Scientist: The target is an ejaculatory bulb-specific protein 3-like sequence from Apocrita, possibly a single domain: MKIVLSLTILCIGLRAISSAEFYSTVFDTIDVDTILSNKRLTDQYIACLLDQGVCTADGRGLRRLLPEAIATLCEKCTTIQKRNARKVLRYIKERRPEVWDLFVQKYDPTGQYMQNFEYFISGVDDSSSYY

The starting design is an 83-residue minibinder: NEELFQELTEDAKKDVRILLKMRPDLSEEEKEGNPRAIMHLYMNEFFEAQGIDPDDEDLPEEIREEVRSKKKEMLKELLKELQ

Here is the predicted structure of the unmutated complex.
């Protein structure tokens, strides 16, 4: 009985590991470099994500998935989506600290994900940091 | 200030083109969201440059009519980018 139960738990764990669901690759096509180089587009997306402005079609999609992405440390993000997210978060934290405070207030008001944000932004789990 | 309005309208058209190029897969209905979002962004800039909050519900009626008229005018120009 214990052996069967142990095998069942192992099988459940293996299936969970192999069951990778990713956010739509449509979000891979967002050209973050173009957006961040254009102050007006950057401000438009920021206002959308903070519920302070009208959203583009892409902006609504991004706003809808952010709570889950933050809570799971972008677990369902593709490699491209993670890279883009790090670039945006570094930009906001370094160049727009008042926006960073509003973002944290909206999406992590208890601060329970703050250590995860610092780890994610660092890129330590990214293959580019291998060496 | 008609010169500023025209400058902002041309910049807004460029931003709409950028958004459309990023997502050529959008439906016709979804594409309309881009001109509307960009119009609101640029109308805020246009009126704030004049010391006016276009979303202020206590604006004099004459000013509210101007805001509506300018919003419609810019949106009409931006929707042409969907053609």
């Amino acid at each position: 009985m214990k052996i069967v139960l142990s095998l069942t738990i192992l099988c459940i764990g293996l299936r969970a590991i192999s069951s990778a669901e990713f956010y739509s690759t449509v979000f891979d096509t967002i050209d973050v470099d173009t957006i961040l180089s254009n102050k007006r587009l950057t401000d438009q997306y920021i206002a959308c994500l903070l519920d302070q402005g009208v959203c583009t079609a892409d902006g609504r999609g991004l706003r809808r998935l952010l709570p889950e992405a933050i809570a799971t440390l972008c677990e369902k993000c593709t490699t491209i989506q993670k890279r883009n997210a790090r670039k945006v978060l570094r930009y906001i934290k370094e160049r727009r600290p008042e926006v960073w405070d509003l973002f944290v207030q909206k999406y992590d008001p208890t601060g329970q994900y703050m250590q995860n944000f610092e780890y994610f932004i660092s890129g330590v789990d990214d293959s580019s940091s291998y060496y | 200030n008609e010169e500023l309005f025209q400058e902002l309208t041309e910049d807004a058209k460029k931003d709409v083109r950028i958004l459309l190029k990023m997502r050529p897969d959008l439906s016709e209905e979804e594409k309309e969201g881009n001109p509307r979002a960009i119009m609101h962004l640029y109308m805020n800039e246009f009126f704030e440059a004049q010391g006016i909050d276009p979303d202020d519900e206590d604006l004099p009626e004459e000013i509210r009519e101007e805001v509506r008229s300018k919003k419609k005018e810019m949106l009409k120009e931006l929707l042409k980018e969907l053609q």

Where does it sit?

Colleague: On a mostly helical patch of the target between Val26 and Asp58, mixing hydrophobic and charged side chains. The structures and outcomes here come from a model, so they are plausible but unconfirmed by measurement.

Scientist: I'm thinking about Arg23→Asn in the binder's loop. Worth it?

Colleague: Probably not; binding is predicted to fall sharply. Arg23 lies against target Val26 and forms a salt bridge with Asp58. Asparagine is shorter and neutral, so presumably cannot replace it, and the model finds no reliable placement for the mutant.

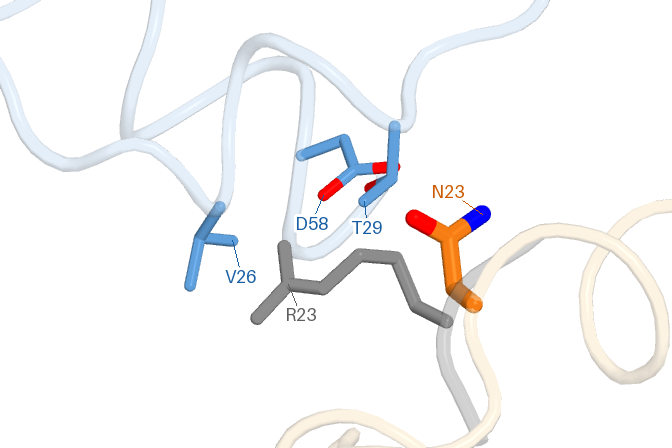
Arg23→Asn overlaid on the earlier pose near target Val26, Thr29 and Asp58, with the old side chain gray, the new one orange and target residues blue. In every panel, a dashed line is a polar contact in that particular model; the discussion ignores those that don't recur across predictions.

Scientist: Does Asp15→Ile, in the first helix, tend to improve or spoil binding?

Colleague: It is predicted to spoil it. Asp15 hydrogen-bonds to target Asn38 and touches Leu41. Isoleucine's side chain cannot hydrogen-bond, which may be why the binding mode becomes uncertain.

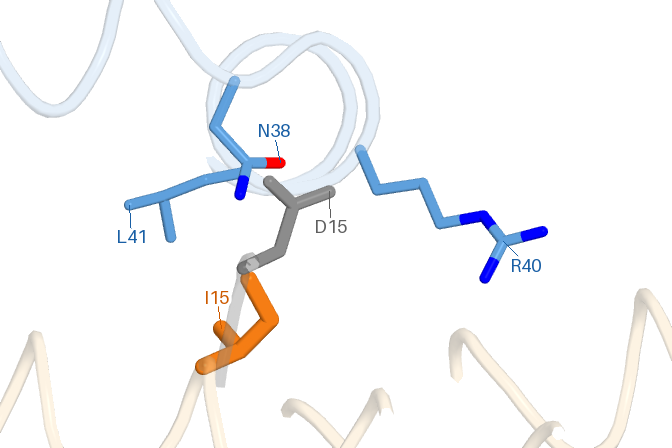
Asp15→Ile beside target Asn38, Arg40 and Leu41.

Scientist: Is Glu45→Asp, in the second helix, a favourable change?

Colleague: No, it is modelled as unfavourable. Glu45 makes a salt bridge with target Arg40. Aspartate keeps the charge but is one carbon shorter, so reach probably matters, though the mutant's pose is too doubtful to confirm that.

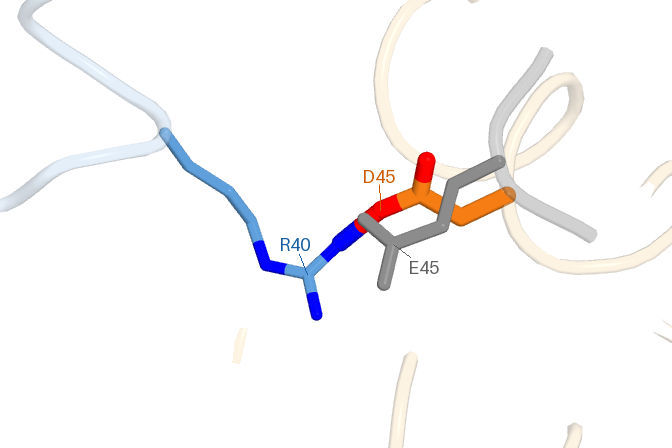
Glu45→Asp with target Arg40.

Scientist: Does Arg23→Leu strengthen binding?

Colleague: No, predicted binding gets much weaker, with no dependable pose. Leucine could in principle pack against target Val26, but it offers Asp58 no opposite charge.

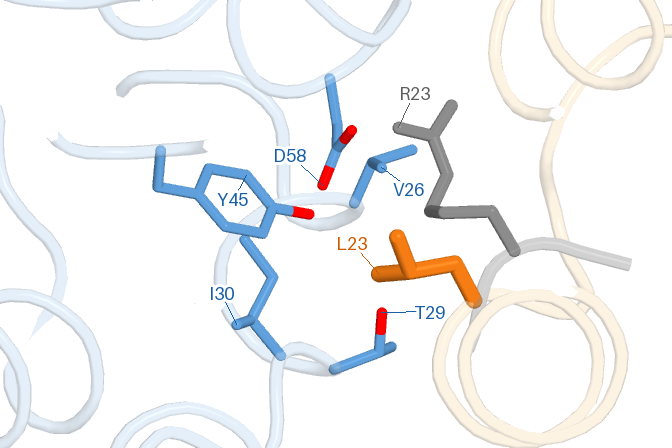
Arg23→Leu among target Val26, Ile30, Tyr45 and Asp58.

Scientist: Is Leu41→Trp, in the binder's second helix, worth making?

Colleague: Probably not; a drop in binding is predicted. The binder's leucine rests against target Arg40 and Gln44. Tryptophan's double ring may be too bulky there, but the model cannot settle on an arrangement.

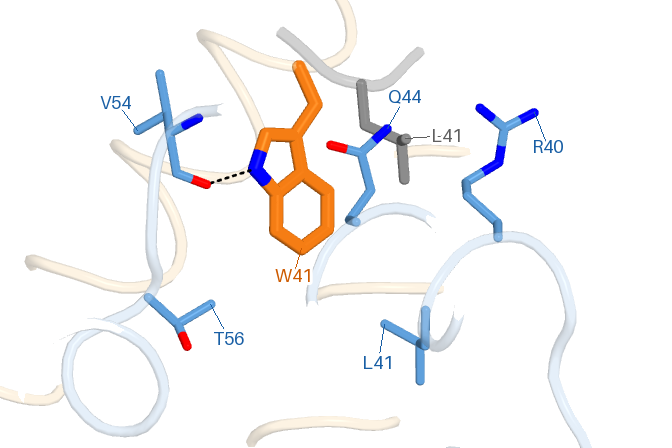
Binder Leu41→Trp near target Arg40, Leu41, Gln44, Val54 and Thr56.

Scientist: Would Arg23→Glu improve binding or spoil it?

Colleague: It is expected to spoil it badly, leaving the pose unresolved. Reversing the charge puts an acid near target Asp58, probably turning attraction into repulsion.

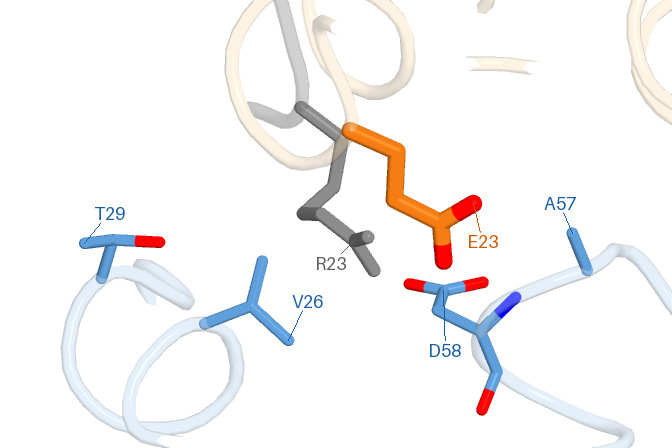
Arg23→Glu near target Val26, Ala57 and Asp58.

Scientist: Would you call Tyr42→Phe, in the second helix, favourable?

Colleague: No, the prediction is unfavourable. Tyr42 both leans on target Arg40 and hydrogen-bonds to it. Phenylalanine lacks only the hydroxyl, so that group seems useful, though the mutant yields no trustworthy contacts to compare.

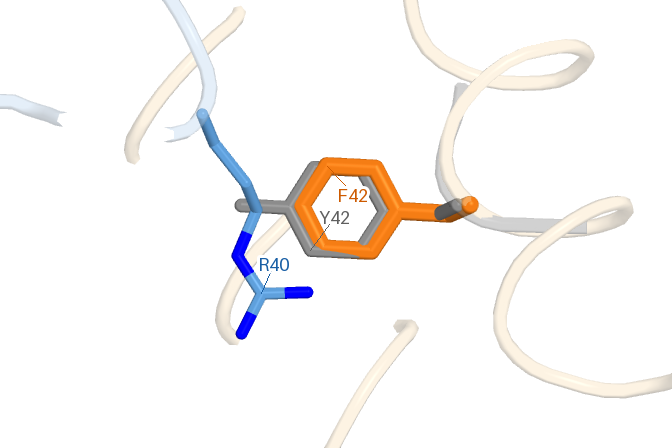
Tyr42→Phe beside target Arg40.

Scientist: Does the binder's Leu41→Phe make binding stronger?

Colleague: Yes, it is predicted to strengthen binding. Phenylalanine keeps leucine's contacts with target Arg40 and Gln44 and adds Asp43, while binder Ala37 gains a contact with target Cys55. A single ring apparently covers more surface without tryptophan's bulk. This becomes the best design so far, and we build on it.

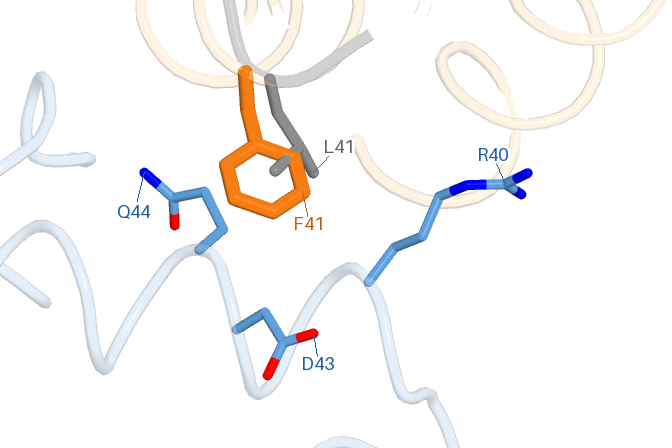
Binder Leu41→Phe with target Arg40, Asp43 and Gln44.

Scientist: What about Asp11→Glu in the first helix? Worth it?

Colleague: Probably not; predicted binding falls below the best design so far. Asp11 forms a salt bridge with target Arg40, whereas glutamate only grazes that residue. The extra carbon seems to misplace the charge.

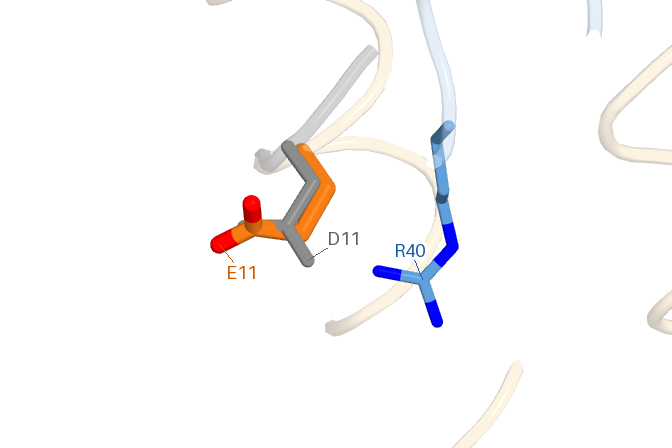
Asp11→Glu with target Arg40.

Scientist: Does Ile38→Ser, in the binder's second helix, help or harm?

Colleague: It does considerable harm to predicted binding. Ile38 nestles against target Gln44 in the best design so far. Small, polar serine would remove most of that packing surface, which may explain why no convincing pose emerges.

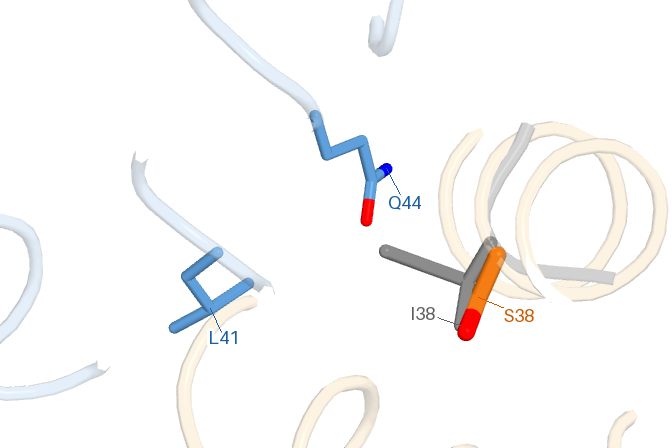
Ile38→Ser near target Leu41 and Gln44.

Scientist: Is Glu81→Val, in the third helix, favourable?

Colleague: Yes, it is computed to be favourable. Neither side chain makes lasting contact with the target, so the contacts don't explain the gain. Val81 joins Phe41 in the best design so far.

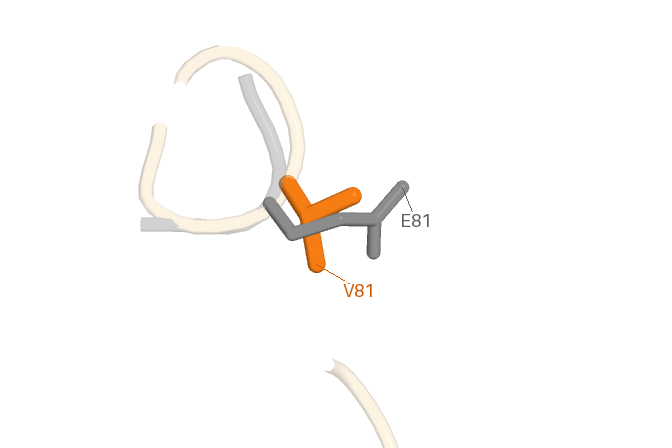
Glu81→Val, with no target residue close enough to draw.

Scientist: Does Arg23→Phe strengthen binding?

Colleague: No, modelled binding is far weaker, and the placement is uncertain. A ring might cover target Val26 but cannot form the salt bridge with Asp58. Like asparagine, leucine and glutamate, it lacks the positive charge this position seems to need.

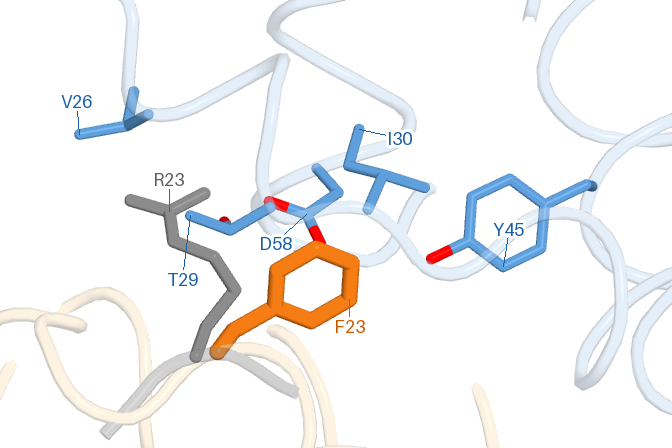
Arg23→Phe overlaid on the earlier pose near target Val26, Tyr45 and Asp58.

Scientist: Consider Leu19→Phe, in the first helix. Is that worthwhile?

Colleague: Probably not; a steep loss of binding is predicted. Leu19 fits against target Leu41 and Tyr45. Phenylalanine is also hydrophobic, so I suspect crowding, though there is no firm pose to check.

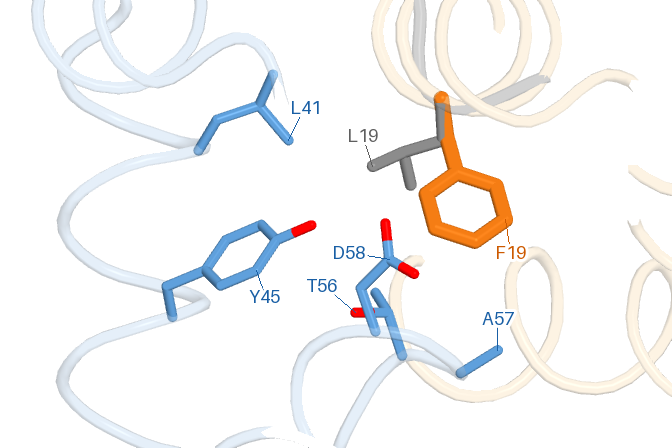
Leu19→Phe overlaid on the earlier pose near target Leu41, Tyr45 and Thr56.

Scientist: Does Asn34→Asp, in the second helix, tend to improve or spoil binding?

Colleague: It is predicted to improve it. Aspartate preserves asparagine's hydrogen bond to the backbone of target Ala57 and adds packing against Thr56. Binder Leu19 now reaches Thr56 too, while binder Ala37 loses its contact with Cys55. A similarly sized, charged group may accept that hydrogen bond better. Asp34 goes into the best design so far.

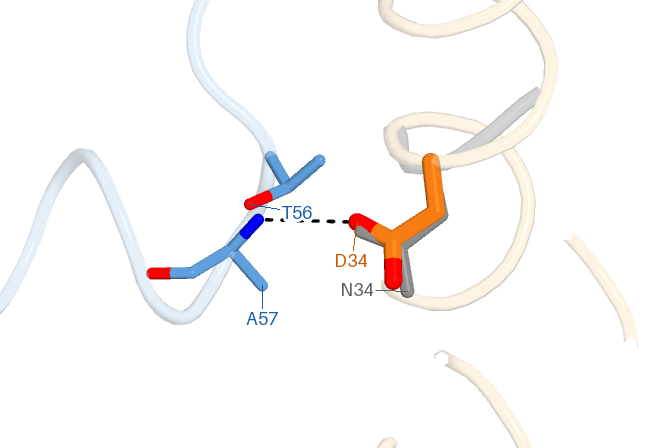
Asn34→Asp with target Thr56 and Ala57.

Scientist: Is Met22→Ile, in the first helix, a favourable mutation?

Colleague: No, it is strongly unfavourable in the prediction, and the binder has no well-defined position. Met22 lies across target Ile30, Asp31 and Ile35. Shorter, branched isoleucine probably cannot follow that surface as flexible methionine does.

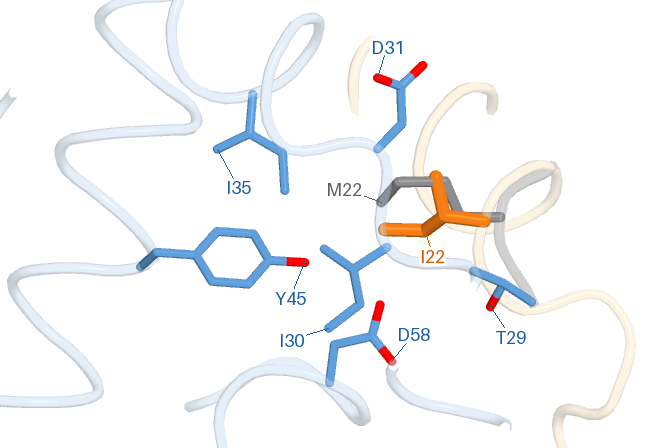
Met22→Ile overlaid on the earlier pose near target Ile30, Asp31 and Ile35.

Scientist: Does Asp34→His tighten binding?

Colleague: No, binding is expected to get much weaker. Asp34 touches target Thr56 and hydrogen-bonds to the Ala57 backbone. Histidine's ring may not fit where compact asparagine and aspartate do, although its pose is unreliable.

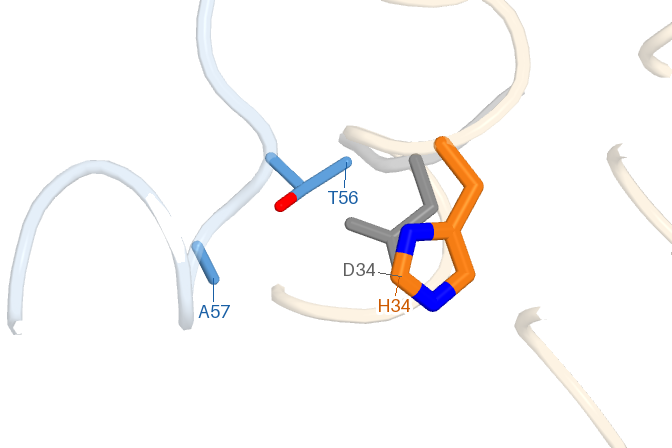
Asp34→His beside target Thr56 and Ala57.

Scientist: And Glu65→Ala, in the third helix? Worth it?

Colleague: Not for binding; essentially no change is expected. Neither glutamate nor alanine steadily touches the target here, and the best design so far keeps Glu65.

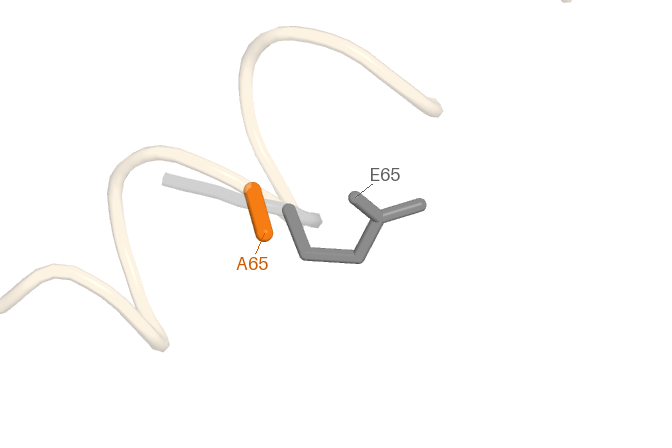
Glu65→Ala, with no target residue near enough to show.

Scientist: Which design comes out best overall?

Colleague: The one carrying Asn34→Asp/Leu41→Phe/Glu81→Val, which is predicted to bind far better than the start, with a confidently modelled interface: NEELFQELTEDAKKDVRILLKMRPDLSEEEKEGDPRAIMHFYMNEFFEAQGIDPDDEDLPEEIREEVRSKKKEMLKELLKVLQ

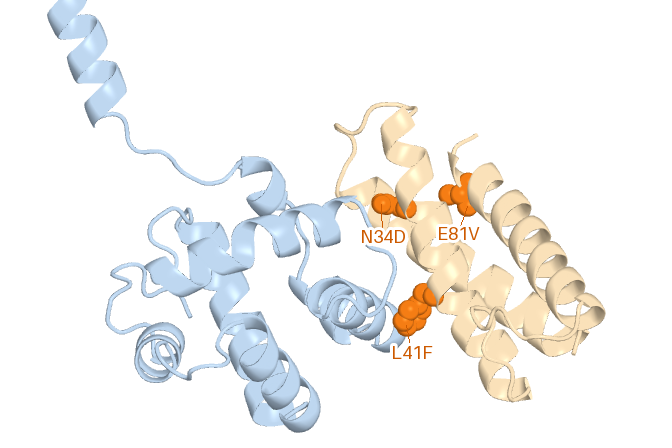
The final complex, with the target pale blue, the binder pale orange and side chains that differ from the start as orange spheres.

Scientist: So what does this target want from a binder?

Colleague: The predictions favour precisely placed charges around snug packing. Target Asp58 wants a long, positive partner, the binder's Arg23. Target Arg40 wants acids of the appropriate length, short Asp11 and longer Glu45. Binder Tyr42 also rests on it and is preferred to phenylalanine, although its hydrogen bond is absent from the final model. Compact polar groups suit binder positions 15 and 34, where aspartates hydrogen-bond to target Asn38 and the Ala57 backbone.

For packing, the model favours binder Leu19 against target Leu41 and Tyr45, flexible Met22 across target Ile30 and Ile35, Ile38 against target Gln44, and a single aromatic ring at binder position 41. Val81 is favoured too, for no reason visible at the interface.

In the binder, the predictions argue most strongly against replacing Arg23, putting rings at 19 or 34, branching at 22, or shrinking 38 to serine. They also discourage tryptophan at 41, isoleucine at 15, and changing the length of either acid facing target Arg40.